The binder covered a largely helical surface on the tail assembly chaperone of Andromedavirus, where exposed aliphatic side chains lay between polar and charged residues, with short strands along one edge.

The target sequence, possibly a single domain of the protein: MDYLIKKSTQEITVMGRKIQVKNLSHGEKGSAMSIAMKIDPMSRTSSIDAMLLVTAQTAASIVDWDLVGEDGKKLPISVETLNNVLSPQFVEELIEVVQEKTQSGITESEKKA

The starting antibody Fv, with heavy (HC) and light (LC) chains: VH: QVQLVQSGAEVKKPGASVKVSCKASGYIKDLDDINWMRQAPGQGLEWMGWIYNLNSDTTYADKFQGRVTFTLDTSISTAYMELSRLRSDDTAVYYCARQAFTQGYGLVVEIWGQGTLVTVSS VL: DVVMTQSPLSLPVTLGQPASISCRSSQSVSVTPKLSGLHWYLQKPGQSPQLLIYEASNRASGVPDRFSGSGSGTDFTLKISRVEAEDVGVYYCMQIFQSPYTFGQGTKLEIK

A model of the two together, with the target as the first chain:
């Protein structure tokens, strides 16, 4: 049914590492928006941190990975890991590959076949 | 298709308030994220702020803080902008526009209302 | 605030000729080199703005392929390969990267 989110996962490869990803629901995108909202306590204005929004959406798209830390334990899939543990180069490539694979669930040729 | 239909033109005196409505028609995916802009006669576009429905958070550009209020009535798919203590330099066309997520996980202001002329004159 | 600067502000063009509009931001509006919070709008005479290009280089639905966008970081360009009469209006770049969201001053495209 074309009005339902596709629940299937896909495998992507980033710098030789295999990562399982999914499409986000509307609600999951909204949850990432809430994470990216900042409120300035002095002015009481809120704003969207575009870097954090993209990072939060990317983290939410990841279902599973085999990335490990220096202690050999699997790294948690989180904004914290993307921001503070993984290299900037790895995160940049991860963001770009995730966007390419999980953007819009419908392409004209593939999805209409 | 989605359209944003705004309320009609208004003429106000200085010191008054105006409330502009913005109603979504057709298929509605996320009325929740409405931006408000204005354009004074012969001038460029100016962002006033936006409202996010998840928790009714608003962001107002500093210039309008304290004078503008954004609200949503999701039961009738309508957003509102109220501007108080009007001055002659508030004469402008006011636009609502729906914000959407791009497929690249960014944000864009996609669909604009037709605009509402507010004239403030003695 | 991120200041958006367009050039030229006035752009007379002969029908069928190319046109190019520059937009510079006072600081980067890119999340990655391929993802920028920079969008282009056309406001035709008497109309509300309409989205042309989103995220620097993606055409909005229904926008003819003679329109293209490029750039990242602080420097962005909108190009029209062959100007048509219906392209007359004011072009704005807008950043949706850092609040407050800001527009360029506008570029008025006219047919000579």
């Amino acid at each position: 049914m074309d009005y339902l989110i596709k629940k299937s996962t896909q495998e992507i490869t980033v710098m030789g590492r295999k990562i399982q990803v999914k499409n986000l629901s509307h609600g999951e995108k909204g949850s990432a928006m809430s994470i990216a909202m900042k409120i300035d306590p002095m002015s009481r204005t809120s704003s969207i941190d575009a870097m954090l929004l993209v990072t939060a959406q990317t983290a939410a798209s990841i279902v599973d990975w085999d990335l490990v830390g220096e202690d050999g334990k699997k790294l948690p899939i989180s904004v914290e890991t993307l921001n503070n543990v993984l290299s900037p180069q790895f995160v940049e490539e991860l963001i770009e590959v995730v966007q390419e694979k999980t953007q819009s669930g419908i392409t004209e040729s593939e999805k209409k076949a | 298709q989605v359209q944003l239909v705004q309320s009609g033109a208004e003429v106000k005196k200085p010191g008054a308030s105006v409330k502009v409505s913005c109603k979504a028609s057709g298929y509605i995916k996320d009325l929740d994220d409405i931006n408000w802009m204005r354009q004074a006669p012969g001038q460029g576009l100016e962002w006033m702020g936006w409202i996010y429905n998840l928790n009714s958070d608003t962001t107002y550009a500093d210039k309008f803080q304290g004078r503008v209020t954004f609200t949503l009535d999701t039961s009738i798919s309508t957003a509102y902008m109220e501007l108080s203590r009007l001055r002659s330099d508030d004469t402008a066309v006011y636009y609502c526009a729906r914000q959407a997520f791009t497929q690249g996980y960014g944000l864009v202001v996609e669909i604009w209302g037709q605009g509402t002329l507010v004239t403030v004159s003695s | 605030d991120v200041v958006m600067t367009q050039s030229p502000l006035s752009l007379p063009v002969t029908l069928g000729q190319p046109a190019s509009i520059s937009c510079r931001s006072s600081q980067s509006v890119s999340v990655t080199p391929k993802l920028s919070g920079l969008h282009w709008y056309l406001q035709k005479p008497g109309q509300s703005p309409q989205l042309l290009i989103y995220e620097a280089s993606n055409r909005a639905s229904g926008v003819p392929d003679r329109f293209s966008g490029s750039g990242s970081g602080t420097d962005f360009t909108l190009k029209i390969s062959r100007v048509e009469a219906e392209d007359v209006g004011v072009y704005y770049c807008m950043q949706i990267f850092q609040s407050p969201y800001t527009f360029g001053q506008g570029t008025k495209l006219e047919i000579k």

Residues are numbered sequentially along each chain, not by an antibody scheme. At the start, CDR-H2 lay against target Met37, Ser46 and Ile48, CDR-H3 reached across Met33, Leu53 and Gln57, and CDR-L1 spanned the helices bearing Val54 and Glu96. All structures were computed, and every effect on binding was estimated from those models rather than measured. Each step was made on the best variant so far, the working design, and compared with it.

## Step 1: HC Gln103 and Gly104

Mutating HC Gln103 to Pro and HC Gly104 to Asn was predicted to be deleterious. The glutamine had rested against target Gln103 and Ser104, and the glycine backbone had hydrogen-bonded to target Gln99. The variant could not be placed reliably, so its contacts were unknown. Both mutations restrict backbone freedom, which this loop may have needed, but their effects could not be separated. Neither was kept.

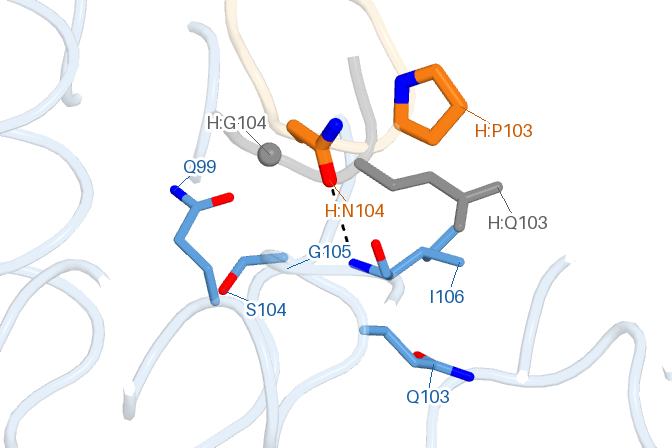
HC Gln103 to Pro and Gly104 to Asn, with old side chains in gray, new ones in orange, and target residues including Gln99, Gln103 and Ser104 in blue. Dashes in these pictures mark polar contacts in a single prediction; only those that persist from model to model count as bonds in the text.

## Step 2: LC Gly37

With LC Gly37 to Phe, predicted affinity was much higher. The glycine in CDR-L1 had made no consistent contact, whereas the ring lay against target Ala50 and Val54, probably filling an empty hydrophobic space. CDR-H3 also gained contacts with target Gly30, Gln57 and Thr58, although CDR-H2 lost some hydrogen bonding. This variant became the working design.

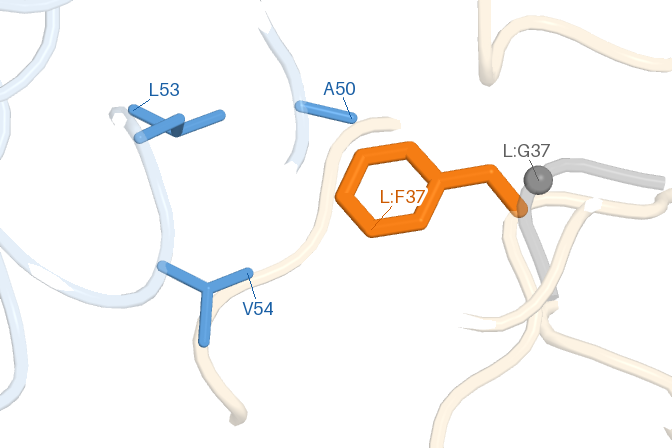
LC Gly37 to Phe, beside target Ala50, Leu53 and Val54.

## Step 3: LC Val31

LC Val31 to Met was predicted to be neutral. The longer side chain still met target Met51 and Val54 but exchanged Ala50 for Ile95. One hydrophobic contact apparently stood in for another, and valine was retained.

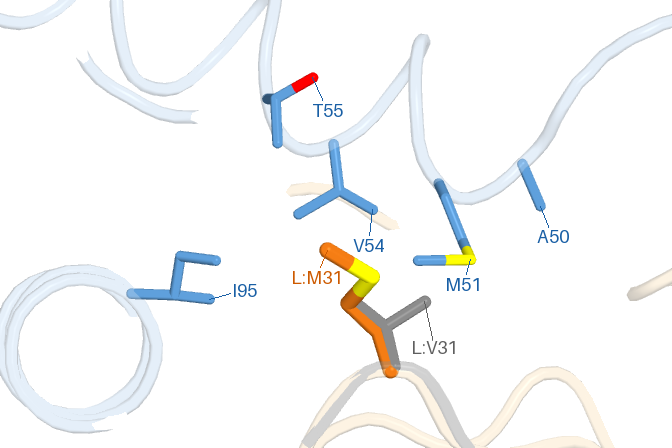
LC Val31 to Met, with target Ala50, Met51, Val54 and Ile95.

## Step 4: HC Phe101

Changing HC Phe101 to Leu left predicted affinity about the same. Leucine preserved this CDR-H3 position's contacts with target Lys29 and Met33 and its backbone hydrogen bonding to Thr107, while touching Leu53 instead of Gly30. An aromatic ring seemed unnecessary here, but with no gain, phenylalanine stayed.

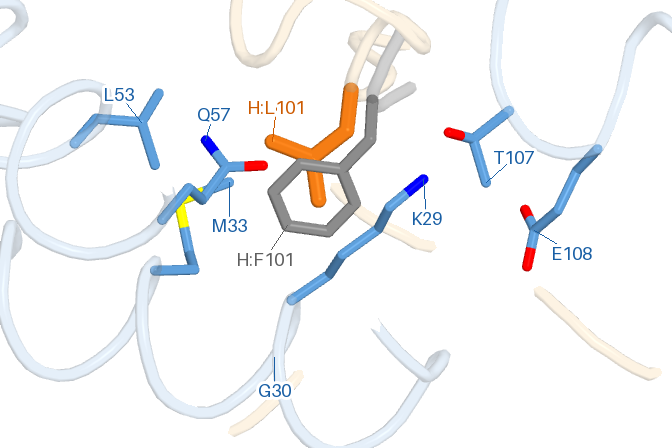
HC Phe101 to Leu, among target Lys29, Gly30, Met33, Leu53 and Thr107.

## Step 5: LC Phe37

LC Phe37 to Tyr was predicted to be strongly deleterious. Both rings contacted target Ala50 and Val54, so the local contacts alone did not explain the drop. Plausibly, the added hydroxyl was buried in a nonpolar site without a partner. Elsewhere, LC Lys34 lost a salt bridge to target Glu100 while gaining a backbone hydrogen bond to Glu96. The working design kept phenylalanine.

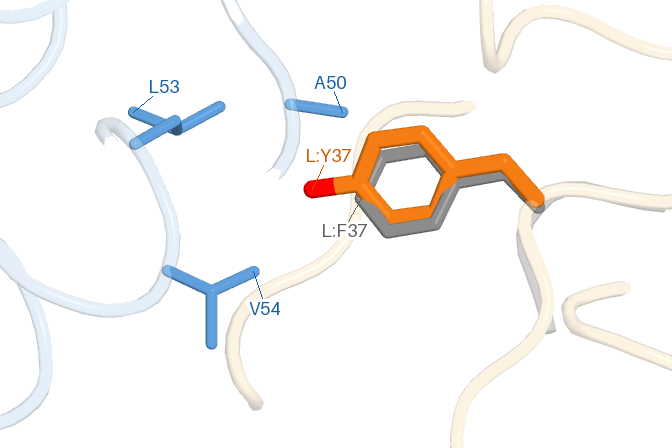
LC Phe37 to Tyr, next to target Ala50, Leu53 and Val54.

## Step 6: HC Thr58

Predicted affinity hardly moved with HC Thr58 to Val. A hydrogen bond between the main chains of this CDR-H2 residue and target Ser46 gave way to a glancing contact, suggesting that the bond contributed little. The mutation was not carried forward.

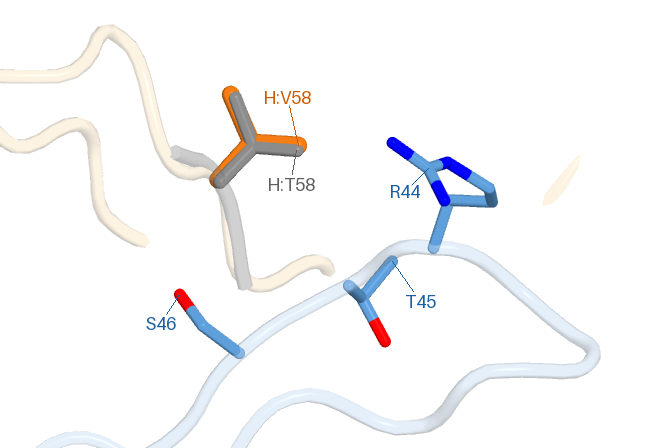
HC Thr58 to Val, alongside target Arg44, Thr45 and Ser46.

## Step 7: HC Tyr105

HC Tyr105 to Leu was predicted to be beneficial. In CDR-H3, tyrosine had touched target Leu24, Val54, Gln57, Thr58 and Val98 and hydrogen-bonded to Ser61. Leucine gave up Leu24, Thr58 and Ser61 but reached Ile95 and Gln99, and its backbone bonded to Gln99 as well as Gln57. LC Glu55 also gained a hydrogen bond to target Gln99, and the LC Lys34 backbone bonded to Glu96. The smaller side chain may have fitted better between the helices, letting nearby polar groups pair up. It joined the working design.

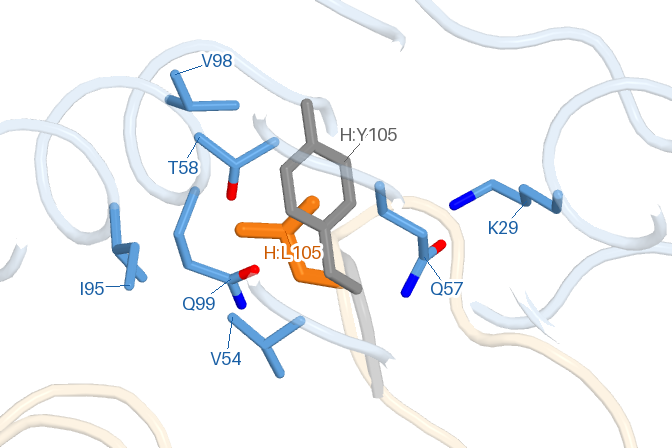
HC Tyr105 to Leu, with target Val54, Gln57, Ile95, Val98 and Gln99.

## Step 8: HC Glu110

Shortening HC Glu110 to Asp was predicted to be neutral. This CDR-H3 residue kept its charge and its contact with target Ile106 but no longer hydrogen-bonded to Ser109. That bond was probably worth little, perhaps because water could replace it. Glutamate remained.

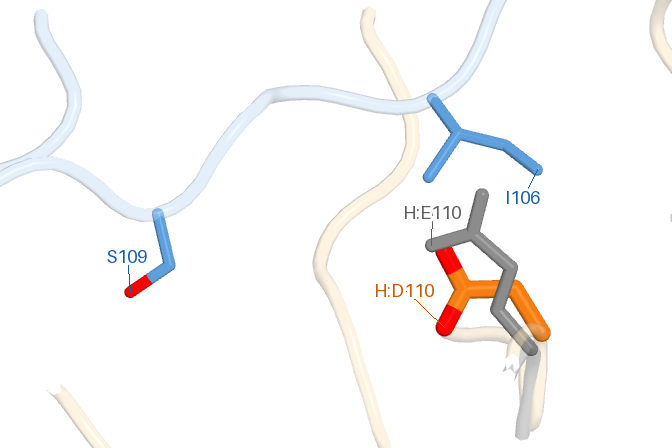
HC Glu110 to Asp, near target Ile106 and Ser109.

## Step 9: LC Thr32

LC Thr32 to Ser made no appreciable difference to predicted affinity. Without the methyl group, contacts with target Glu92 and Ile95 disappeared, but the hydrogen bond to Glu96 survived. The methyl thus appeared dispensable, though the working design continued with threonine.

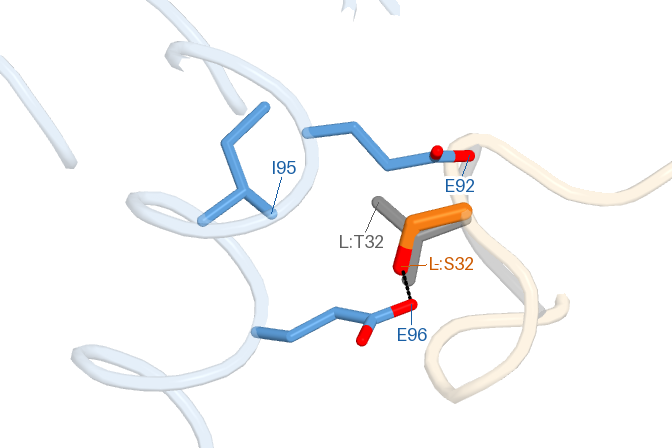
LC Thr32 to Ser, beside target Glu92, Ile95 and Glu96.

## Step 10: LC Leu35

After mutation of LC Leu35 to Tyr, predicted affinity was lower. Tyrosine maintained the contact with target Val54 and added Gln99, so no lost contact accounted for the result. The larger, more polar ring may have fitted poorly beside the helices. Leucine was kept.

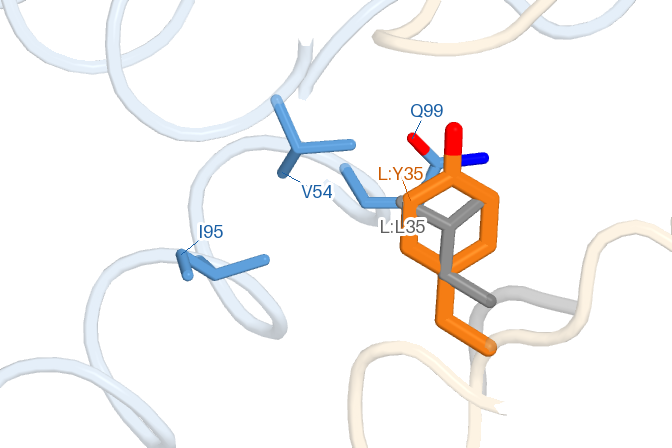
LC Leu35 to Tyr, with target Val54, Ile95 and Gln99.

## Step 11: HC Gln103

HC Gln103 to Gly was predicted to be neutral. Glutamine had lain along target Gln103, Ser104 and Gly105, with backbone hydrogen bonds to Lys29 and Gly105. Glycine only grazed the surface, and HC Phe101 lost its backbone bonding to target Thr107. These interactions apparently added little overall, or extra flexibility offset their loss. The working design was unchanged.

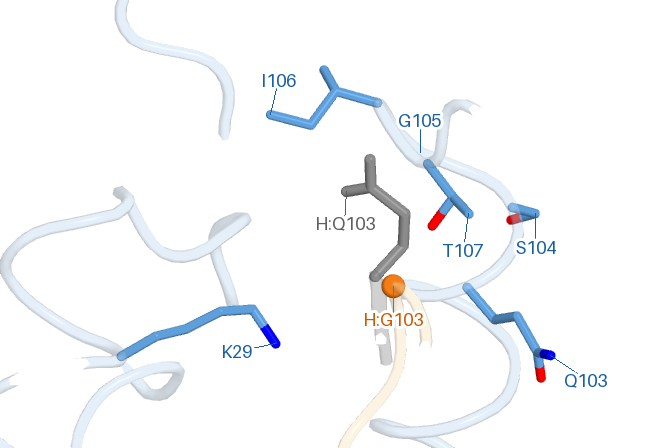
HC Gln103 to Gly, near target Lys29, Gln103, Ser104, Gly105 and Thr107.

## Step 12: LC Val31 and Leu35

Combining LC Val31 to Trp with LC Leu35 to Met gave much lower predicted affinity. Tryptophan still touched target Met51 and Val54, adding Ile95 and a hydrogen bond to the Met51 backbone, while methionine retained Val54 and added Gln99. Between them, however, LC Thr32 lost target Ile95, LC Pro33 lost Glu92, and LC Lys34 lost its backbone bond to Glu96. Added bulk may have displaced CDR-L1, though neither mutation could be blamed alone. Both were dropped.

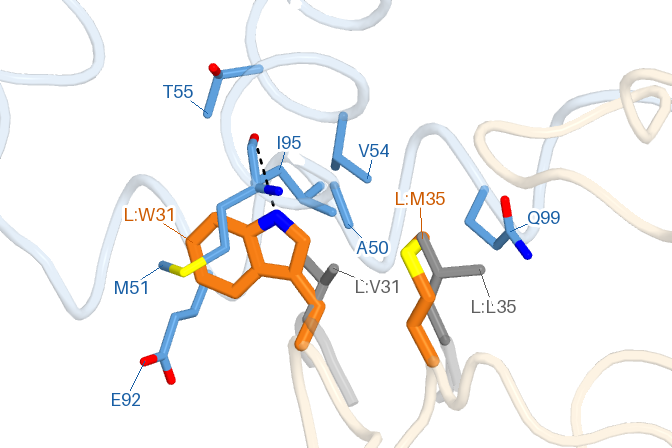
LC Val31 to Trp and Leu35 to Met, with target Met51, Val54, Glu92, Ile95 and Gln99.

## Step 13: HC Lys29 and Asp33

Together, HC Lys29 to Asp and HC Asp33 to Phe were predicted to be beneficial. In CDR-H1, the lysine had touched target Glu108, whereas the new aspartate hydrogen-bonded to His26 and formed a salt bridge with Lys111. HC Asp33 had scarcely reached target Met33, but phenylalanine settled against Met33, Met37 and Ile48.

The binder also shifted, gaining a hydrogen bond from HC Asp30 to target His26 and losing the backbone bonding from HC Phe101 to Thr107. Better charge pairing and hydrophobic burial could each have contributed, and their shares were unresolved. Both mutations entered the working design.

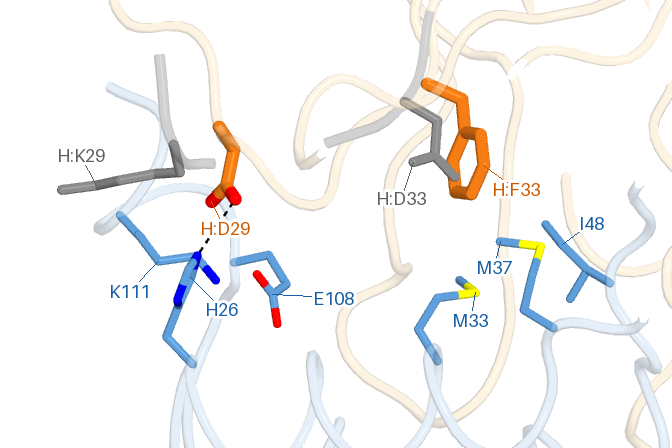
HC Lys29 to Asp and Asp33 to Phe, with target His26, Met33, Met37, Ile48, Glu108 and Lys111.

## Step 14: HC Leu105 and LC Glu55

HC Leu105 to Arg, paired with LC Glu55 to Phe, lowered predicted affinity. Arginine preserved the backbone hydrogen bonds to target Gln57 and Gln99 but lost leucine's packing, including that against Val54 and Val98. In CDR-L2, phenylalanine gave up the hydrogen bond to target Gln99 and found no lasting contact. Either a charge at a hydrophobic site or the missing polar partner could have been responsible. Neither mutation was adopted.

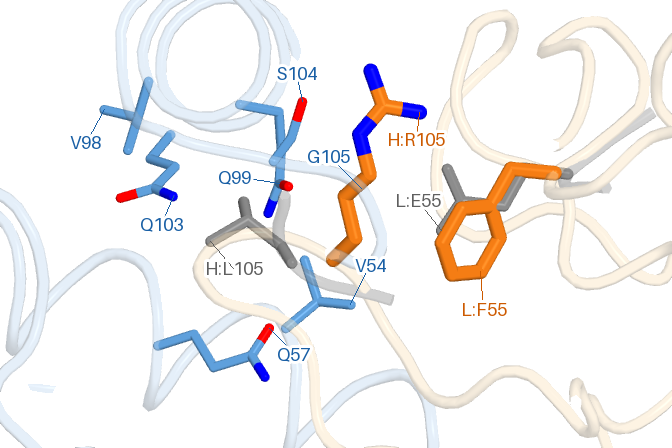
HC Leu105 to Arg and LC Glu55 to Phe, with target Val54, Gln57, Val98 and Gln99.

## The resulting design

The best design carried LC Gly37 to Phe, HC Tyr105 to Leu, HC Lys29 to Asp and HC Asp33 to Phe. Its predicted affinity was much higher than that of the start, and its interface was modelled with confidence.

Its sequence: VH: QVQLVQSGAEVKKPGASVKVSCKASGYIDDLDFINWMRQAPGQGLEWMGWIYNLNSDTTYADKFQGRVTFTLDTSISTAYMELSRLRSDDTAVYYCARQAFTQGLGLVVEIWGQGTLVTVSS VL: DVVMTQSPLSLPVTLGQPASISCRSSQSVSVTPKLSFLHWYLQKPGQSPQLLIYEASNRASGVPDRFSGSGSGTDFTLKISRVEAEDVGVYYCMQIFQSPYTFGQGTKLEIK

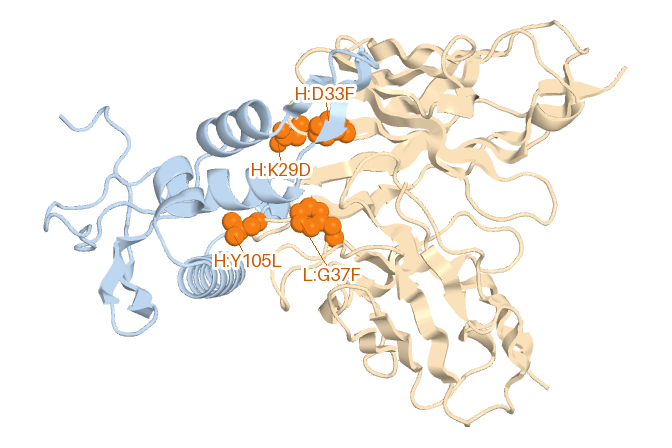
The whole final complex, with the target in pale blue, the binder in pale orange, and side chains that differ from the start as orange spheres.

The predictions favored well-fitted nonpolar side chains over the target's hydrophobic surface: phenylalanine at LC 37 against Ala50 and Val54, and leucine at HC 105 between Val54 and Val98. HC Phe33 over target Met33, Met37 and Ile48 was favored jointly with HC Asp29 facing His26 and Lys111. HC Trp50, Leu107 and Phe101 completed this hydrophobic cover, with leucine serving equally well at HC 101. Around it, the favored design had hydrogen bonds from the HC 105 backbone to target Gln57 and Gln99, from LC Glu55 to Gln99, and from a small hydroxyl residue at LC 32 to Glu96.

The modest changes at HC 58 and 110 mattered little, as did removing the side chain at HC 103. The predictions disfavored tyrosine at LC 35 and especially at LC 37. They also disfavored the pairings of HC Pro103 with Asn104, LC Trp31 with Met35, and HC Arg105 with LC Phe55. Overall, they favored filling vacant hydrophobic space while avoiding extra polarity within it or excess bulk where the loops already fitted.